User: An arginine on a loop stands out at this largely helical site. The target is an ECF family RNA polymerase sigma subunit from Marinilabiliaceae.

Target sequence: MNDDLLIKGLKERREQAFTTLLARFRPRVVNTCFGFVRNEQDAEEVAQDVFLEVYQSIDKFNGQVPIHVWLYRLSMQKSIDFIRTKTRKKRWSGFKNFFIDNENTWQLPTDSDASSNMEQKELSELLATVISRLPERQQKAFILSRNEGLSNAEIGTILNTSESAVESLITRANKRLRELLYNYYHNRS

Starting minibinder, 63 residues: MSEELLRYANGPEPPEELIRRVREKAERTGLRFDFYYVGEDEDGNEIWIVEDENGKAFKARVR

In silico complex, binder last:
């Protein structure tokens, strides 16, 4: 089913069109959401909200961009809203505590270590929180580049901007992220 | 080729010893890894977070 037929079926609320949409795009949408929220359960929850929004808003979709670009945009916006709401009241006084243990200098954890899995989850959530503090366009460019492996040209299409603007967004994201991590660890503002 | 597997997510180049150990895992698994410099502890050791493309993150302390 090509995109034009898919969009028509979605606007007509045909069950087969929604089944096709999910089969084609759900894995990519979940993966995009995961890049922002860095938690599998949260990514599934946000992805469900993305497809609900498609169902509710398909009549307003005008086809000026491919449907996959629209799905990337929905995925990013809902993911950013989710993680910022989740971390709005998070206190940073405990940031340094993740790094107090001086006994294990070079450990890459194994998958069979349950305590290592809990530490991995906490570090991933910390990264998601810190990255969520980037300016929104910088965060989008960073995640699409690093977690999705998209080229700057592809990111430019999604963000509706030039390839050179994407390169600038990523450079600024890297610099801002370095400042955030350093300041939070060293208790500076 | 193999440099695409390791990314310096927030600017500085990681110490060679950290790069070597993560590269060995990256080559064995085919996963991409990002390096996040965090800061320095009271003894001057560098503090890093290393994250694979599946979101599994580890801390590293480098002298």
């Amino acid at each position: 089913m090509n995109d034009d037929l898919l969009i028509k079926g979605l606007k007509e609320r045909r069950e087969q069109a929604f089944t096709t949409l999910l089969a084609r795009f759900r894995p990519r949408v979940v993966n995009t959401c995961f890049g922002f929220v860095r938690n599998e359960q949260d990514a599934e929850e946000v992805a469900q909200d993305v497809f609900l929004e498609v169902y509710q808003s398909i009549d307003k979709f005008n086809g000026q961009v491919p449907i996959h670009v629209w799905l990337y945009r929905l995925s990013m916006q809902k993911s950013i809203d989710f993680i910022r709401t989740k971390t709005r009241k998070k206190r940073w006084s405990g940031f340094k505590n993740f790094f107090i243990d001086n006994e294990n200098t070079w450990q890459l954890p194994t998958d069979s270590d349950a305590s290592s899995n809990m530490e991995q989850k906490e570090l991933s959530e910390l990264l998601a929180t810190v990255i969520s503090r980037l300016p929104e366009r910088q965060q989008k460019a960073f995640i699409l580049s690093r977690n999705e492996g998209l080229s700057n040209a592809e990111i430019g299409t999604i963000l509706n901007t030039s390839e050179s603007a994407v390169e600038s967004l990523i450079t600024r994201a890297n610099k801002r992220l370095r400042e955030l991590l350093y300041n939070y660890y060293h208790n500076r503002s | 080729m193999s440099e695409e597997l390791l990314r310096y997510a927030n600017g500085p180049e990681p110490p060679e010893e950290l790069i070597r150990r993560v590269r060995e895992k990256a080559e064995r698994t085919g996963l991409r890894f990002d390096f996040y410099y965090v800061g320095e502890d009271e003894d001057g050791n560098e503090i890093w977070i290393v994250e694979d493309e599946n979101g599994k993150a580890f801390k590293a302390r480098v002298r």

How is each step judged?

Model: Each step edits the binder and is compared with the parent, the best design so far. All structures and outcomes come from computational predictions of the complex, and none is measured.

User: What would you expect from Tyr36 to Phe?

Model: Expect weaker binding. On the binder's second strand, Tyr36 rests against the target's Leu127, Phe142, Leu177 and Leu181. Phe keeps only Leu127 and Leu181, so the hydroxyl may help seat the ring. Tyr stays.

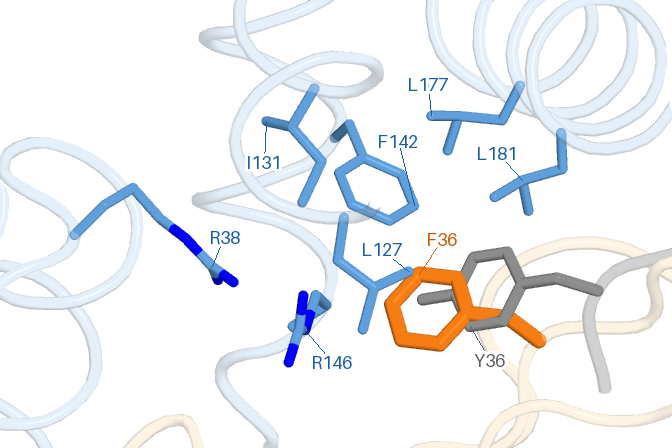
Tyr36 to Phe, with the old side chain gray, the new one orange, and target residues including Leu127, Phe142 and Leu181 blue. Dashes in these pictures mark polar contacts in a single prediction; some don't hold up in repeat predictions, and the text doesn't count them.

User: Should Tyr8 to Phe with Pro12 to Val go into affinity maturation?

Model: Yes; the pair is predicted to boost binding and joins the parent. Position 8, on the first strand, gives up a faint contact with target Arg146, while loop residue 12 lies against target Arg178 before and after. These contacts don't explain the gain, and neither edit can take the credit alone.

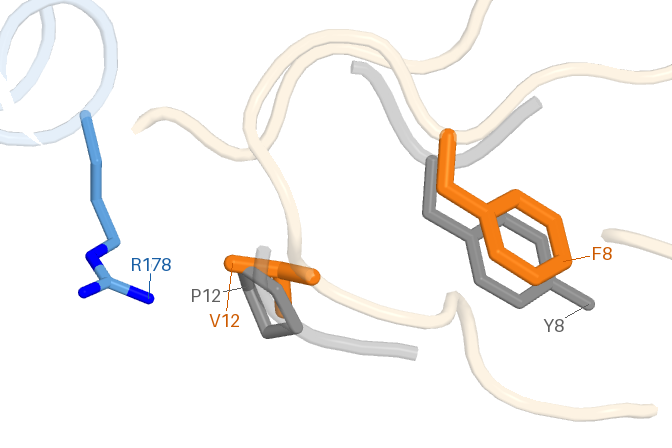
Tyr8 to Phe and Pro12 to Val, with target Arg178.

User: Is Leu31 to Lys worth synthesizing for tighter binding?

Model: Probably not; predicted binding looks unchanged. Neither side chain at this loop position makes lasting contact with the target, and the parent keeps Leu.

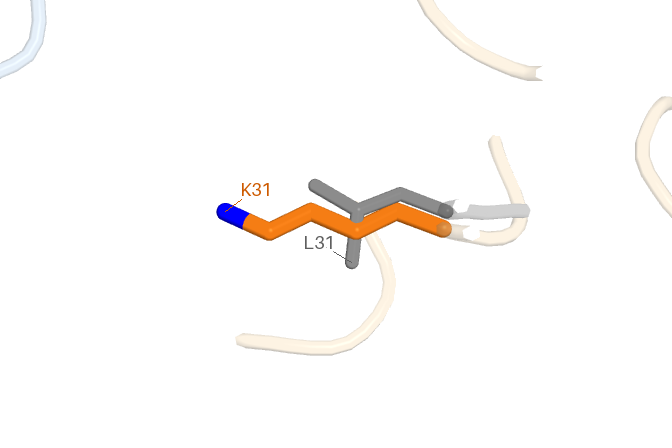
Leu31 to Lys, with no target residue near enough to draw.

User: How would Glu51 to Leu change engagement with the target?

Model: It greatly weakens modelled engagement. Glu51, on the third strand, forms a salt bridge with target Arg38 and leans on target Leu127. The Leu variant cannot be placed reliably, so its contacts are unknown, but losing the charge pair is a plausible cause.

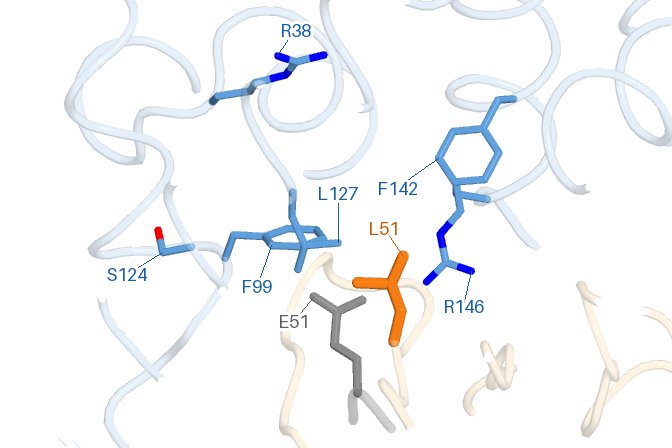
Glu51 to Leu, with target residues including Arg38, Ser124 and Leu127.

User: Should Arg7 to Lys with Ala9 to Glu bind worse than the parent?

Model: Yes, far worse in the prediction. On the first strand, Arg7 hydrogen bonds to the backbone of target Ser145 and lies along target Arg146, whereas Lys only grazes Ser145. In the following loop, Ala9 lightly touches the target's Phe142, Arg146, Asn174 and Leu177, and Glu presses on Phe142. The lost bond or a charge against that ring could be responsible; this step cannot separate them.

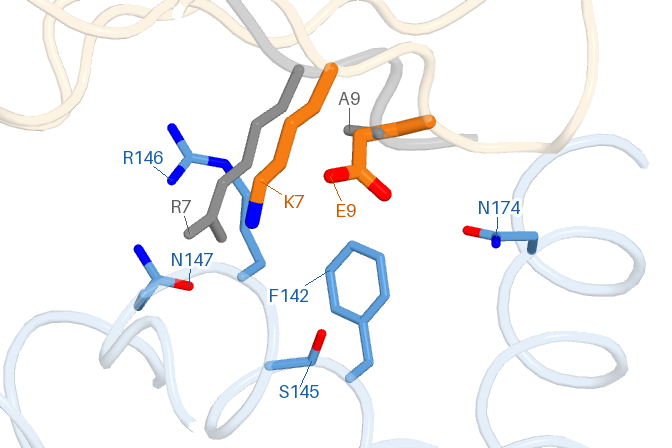
Arg7 to Lys and Ala9 to Glu, with target residues including Phe142, Ser145 and Arg146.

User: Imagine the parent with only Val38 to Arg and Ile47 to Leu. How would its affinity compare?

Model: Predicted affinity is much lower. Val38 and Ile47, on the second and third strands, both sit against the target's Phe99 and Tyr185. The variant has no trustworthy bound arrangement. A long, charged Arg may suit that aromatic patch poorly, though Leu's different branching could also matter.

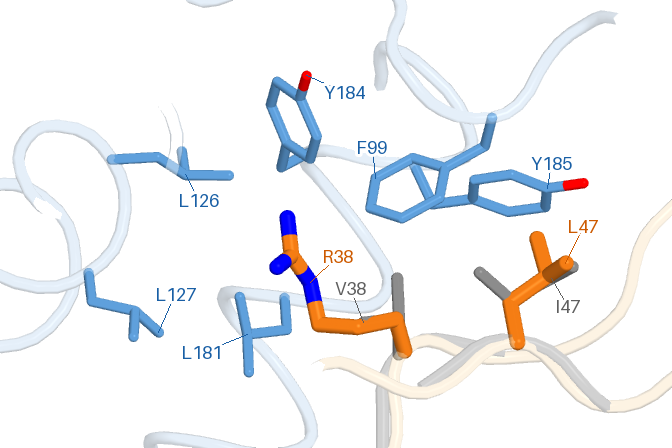
Val38 to Arg and Ile47 to Leu laid onto the parent's pose, with target residues including Phe99 and Tyr185.

User: What would you expect if Asp34 to Arg were applied?

Model: Expect much weaker binding. Asp34, on the second strand, makes a salt bridge with target Arg146. Arg still touches that residue but brings positive charge close to both it and target Arg38, which suggests repulsion. Binder Glu51 also stops packing against Arg38.

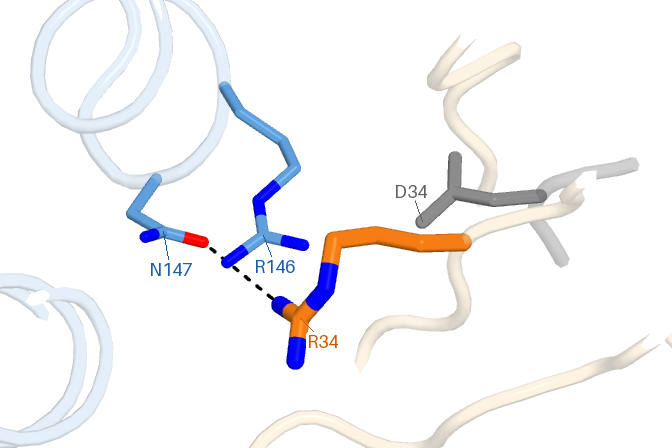
Asp34 to Arg, with target Arg146 and Asn147.

User: Should Ala9 to Asn with Tyr36 to His be carried forward?

Model: No; together they severely undermine predicted binding. In this parent, Tyr36 hydrogen bonds to target Arg38 and meets target Leu127 and Leu181, while His only skims the target's Arg146, Leu177 and Leu181. Of Ala9's light contacts, Asn retains just target Asn174, and binder Asn10 leaves target Leu177. Both edits add polarity near hydrophobic surface, so either may contribute.

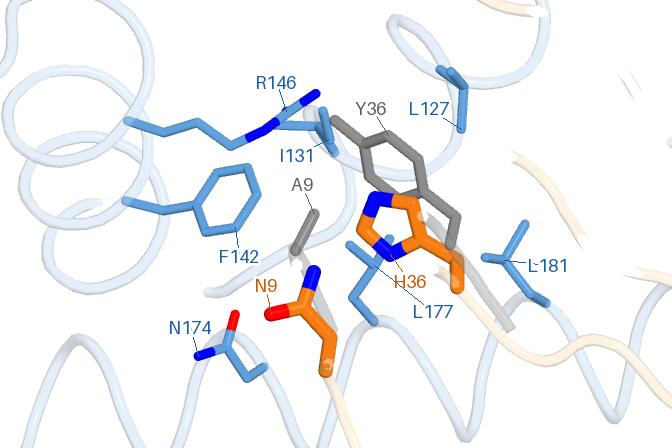
Ala9 to Asn and Tyr36 to His, with target residues including Leu127, Asn174 and Leu181.

User: Is Glu40 to Gln worth making?

Model: Probably not; computed binding is about the same. Either side chain at this second-strand position just brushes the target's Tyr185 and His186, so the charge seems to matter little. Glu stays.

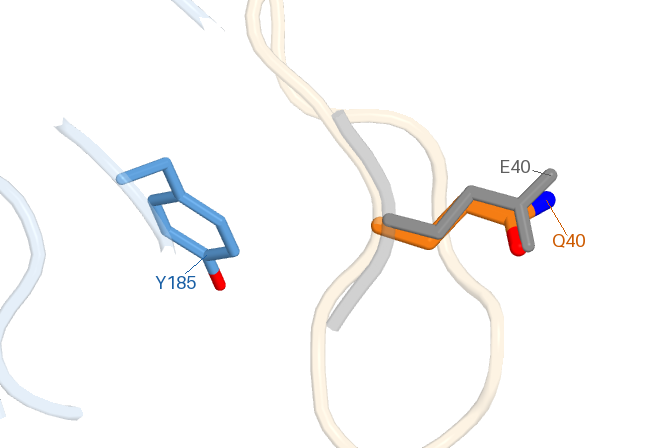
Glu40 to Gln, with target Tyr185.

User: How would Glu51 to Asp change engagement?

Model: It strengthens predicted engagement, and this variant becomes the parent. Asp keeps the salt bridge to target Arg38 and the contact with target Leu127, and hydrogen bonds to target Ser124, which loses its bond to binder Gly55. Elsewhere, binder Tyr36 reaches target Ile131, the backbone of binder Asp52 bonds to Arg38, and binder Lys56 bonds to target Asn117. The shorter acid may let the strands settle more snugly while preserving the charge pair.

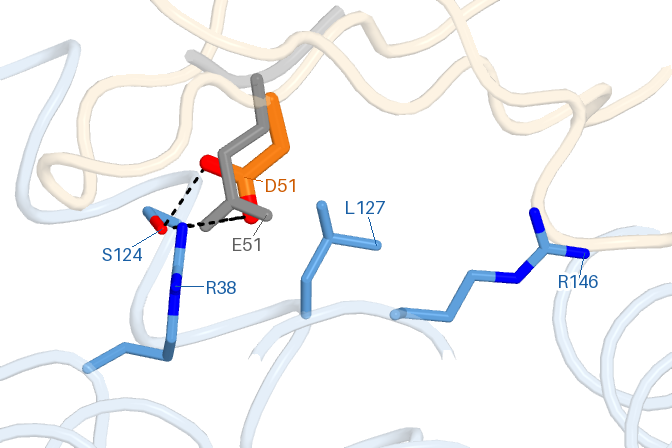
Glu51 to Asp, with target Arg38, Ser124, Leu127 and Arg146.

User: In deciding what to keep, should I expect Tyr36 to Trp to bind worse than the parent?

Model: Yes, it is predicted to be worse. Trp keeps Tyr's hydrophobic partners and adds target Leu177, but binder Ala9 loses target Phe142, binder Asp51 loses its bond to target Ser124, and binder Asp52 its bond to target Arg38. The larger ring may displace its neighbours. Since Phe also falls short, Tyr's size and hydroxyl both appear useful.

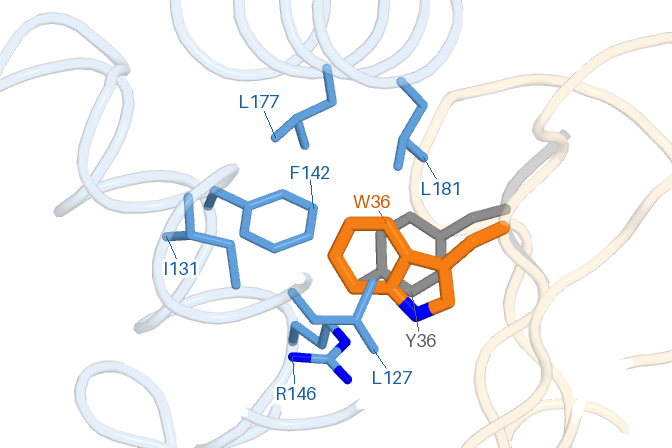
Tyr36 to Trp, with target residues including Ile131, Phe142 and Leu177.

User: Imagine a version differing only by Asp52 to Leu. How would its affinity compare?

Model: Its computed affinity is far lower. Asp52, on the third strand, bonds through its backbone to target Arg38, while Leu has no persistent contact. Binder Asp51 also loses target Ser124 and gains a salt bridge with target Arg146. Because Leu has the same backbone atoms, the effect is probably indirect, perhaps a change in local shape.

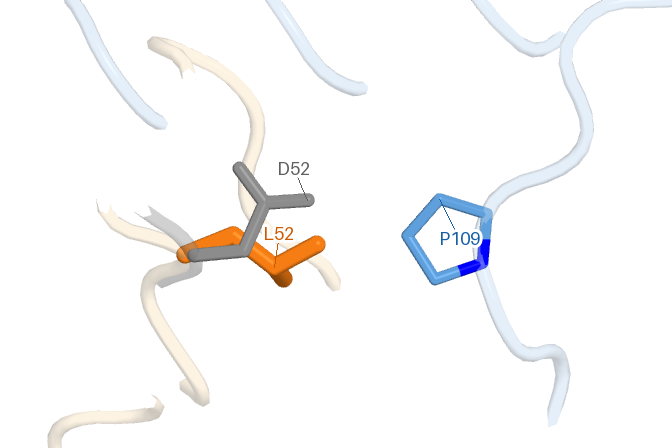
Asp52 to Leu, with target Pro109.

User: What would you expect from Leu31 to Lys on the current parent?

Model: Expect roughly unchanged binding. As before, neither residue holds a contact with the target from this loop, and Leu remains.

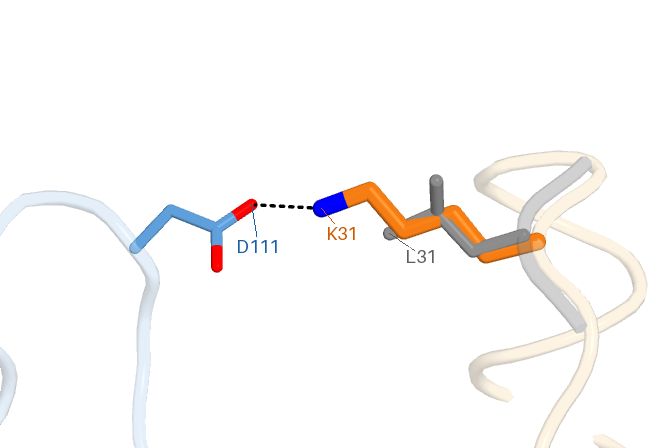
Leu31 to Lys, with target Asp111.

User: Should Arg63 to Ile go into affinity maturation?

Model: It is optional; modelled binding seems unaffected. The binder's terminal residue has no stable target partner as Arg or Ile, and the parent keeps Arg.

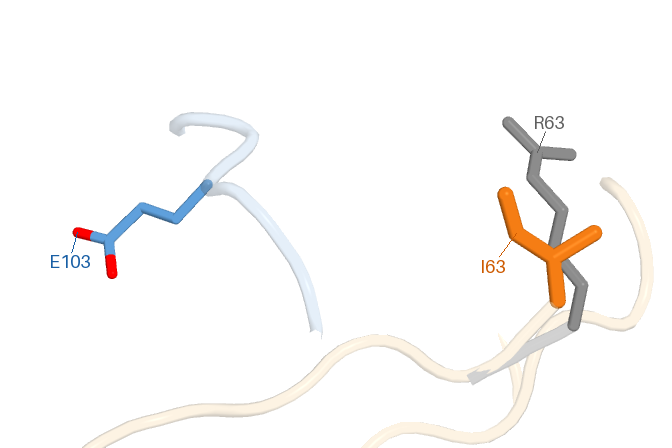
Arg63 to Ile, with target Glu103.

User: Is Val38 to Thr worth synthesizing?

Model: No, it is predicted to bind worse. Val38 nestles among the target's Phe95, Phe99 and Tyr185 and shares a backbone hydrogen bond with target Tyr182. Thr trades these for target Leu181, and binder Ile49 shifts from target Phe99 to Phe98. Thr is close to Val in shape, so its hydroxyl is the likely misfit among these rings.

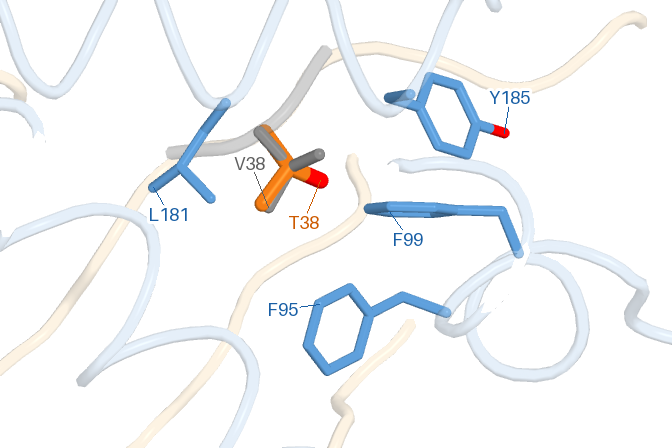
Val38 to Thr, with target Phe95, Phe99, Leu181 and Tyr185.

User: How would Ala9 to Glu alone change engagement?

Model: It sharply weakens predicted engagement. Ala9 now tucks against target Phe142, whereas Glu meets target Asn174 and forms a salt bridge with target Arg178. Binder Asn10 loses target Leu177 and Arg178, and binder Tyr36 swaps target Ile131 for Leu177. The new salt bridge apparently cannot repay the disturbed packing. Glu may therefore also account for the earlier loss alongside Arg7 to Lys, though that parent differs.

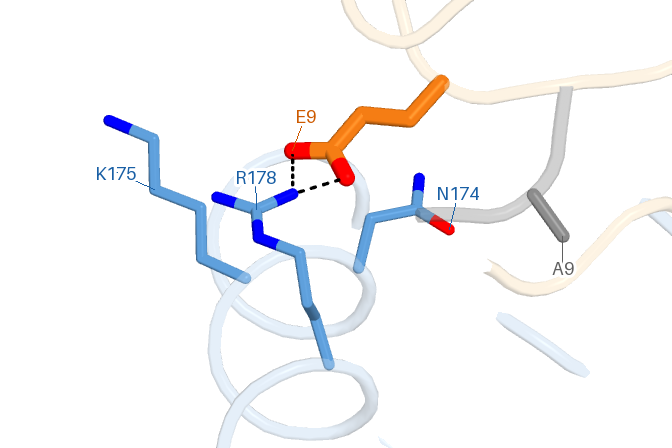
Ala9 to Glu, with the parent laid onto the new pose beside target Asn174, Lys175 and Arg178.

User: Should Asn10 to Thr with Asp51 to Glu bind worse than the parent?

Model: No, predicted binding is about the same, and the parent stays. In its loop, Thr10 touches target Leu177 and Arg178 as Asn does. Glu51 keeps Asp's links to the target's Arg38, Ser124 and Leu127. Binder Asp52 and Lys56 lose their hydrogen bonds, while binder Gly55 regains Ser124 and binder Arg21 meets target Trp106. Thr might offset the return to Glu, but no step isolates it.

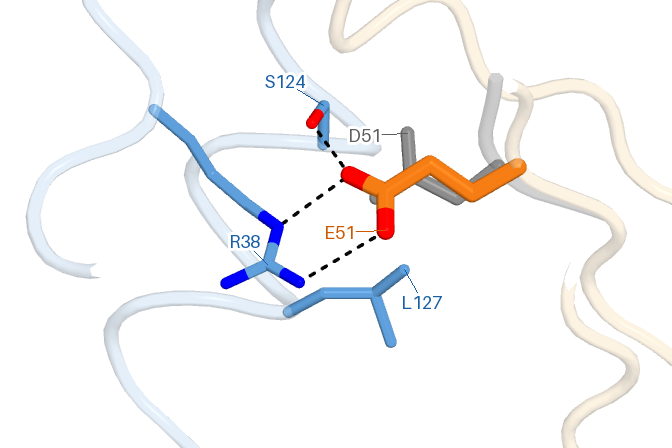
Asp51 to Glu, with target Arg38, Ser124 and Leu127.

User: Which design is best overall?

Model: The one carrying Tyr8 to Phe, Pro12 to Val and Glu51 to Asp. It is predicted to bind far better than the start, with a confidently modelled interface.

Final sequence: MSEELLRFANGVEPPEELIRRVREKAERTGLRFDFYYVGEDEDGNEIWIVDDENGKAFKARVR

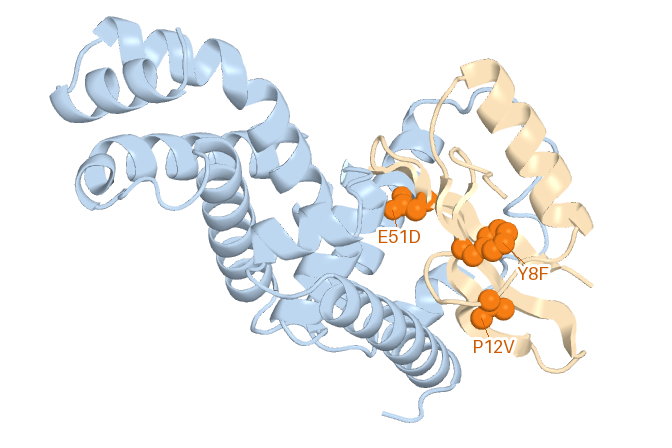
The whole final complex, with the target pale blue, the binder pale orange, and side chains that differ from the start as orange spheres.

User: What does this target want from a binder?

Model: The predictions favor a hydrophobic strand face with acids beside it. Binder position 36 does best as Tyr, against the target's Leu127, Ile131, Phe142 and Leu181. Nonpolar Val38, with binder Ile47 and Ile49, covers the area around target Phe99. Acids at binder positions 34 and 51 pair with target Arg146 and Arg38, with Asp preferred at 51, and Asp is worth keeping at 52. Small Ala at binder position 9 suits target Phe142. Binder Arg7, Lys56 and Lys59 add hydrogen bonds, though none is edited alone.

The predictions disfavor positive charge at binder position 34, Leu at 51 or 52, other rings at 36, and polar replacements at 38 or 9, even when a new salt bridge forms. The edits tried at the peripheral positions 31, 40 and 63 make little difference.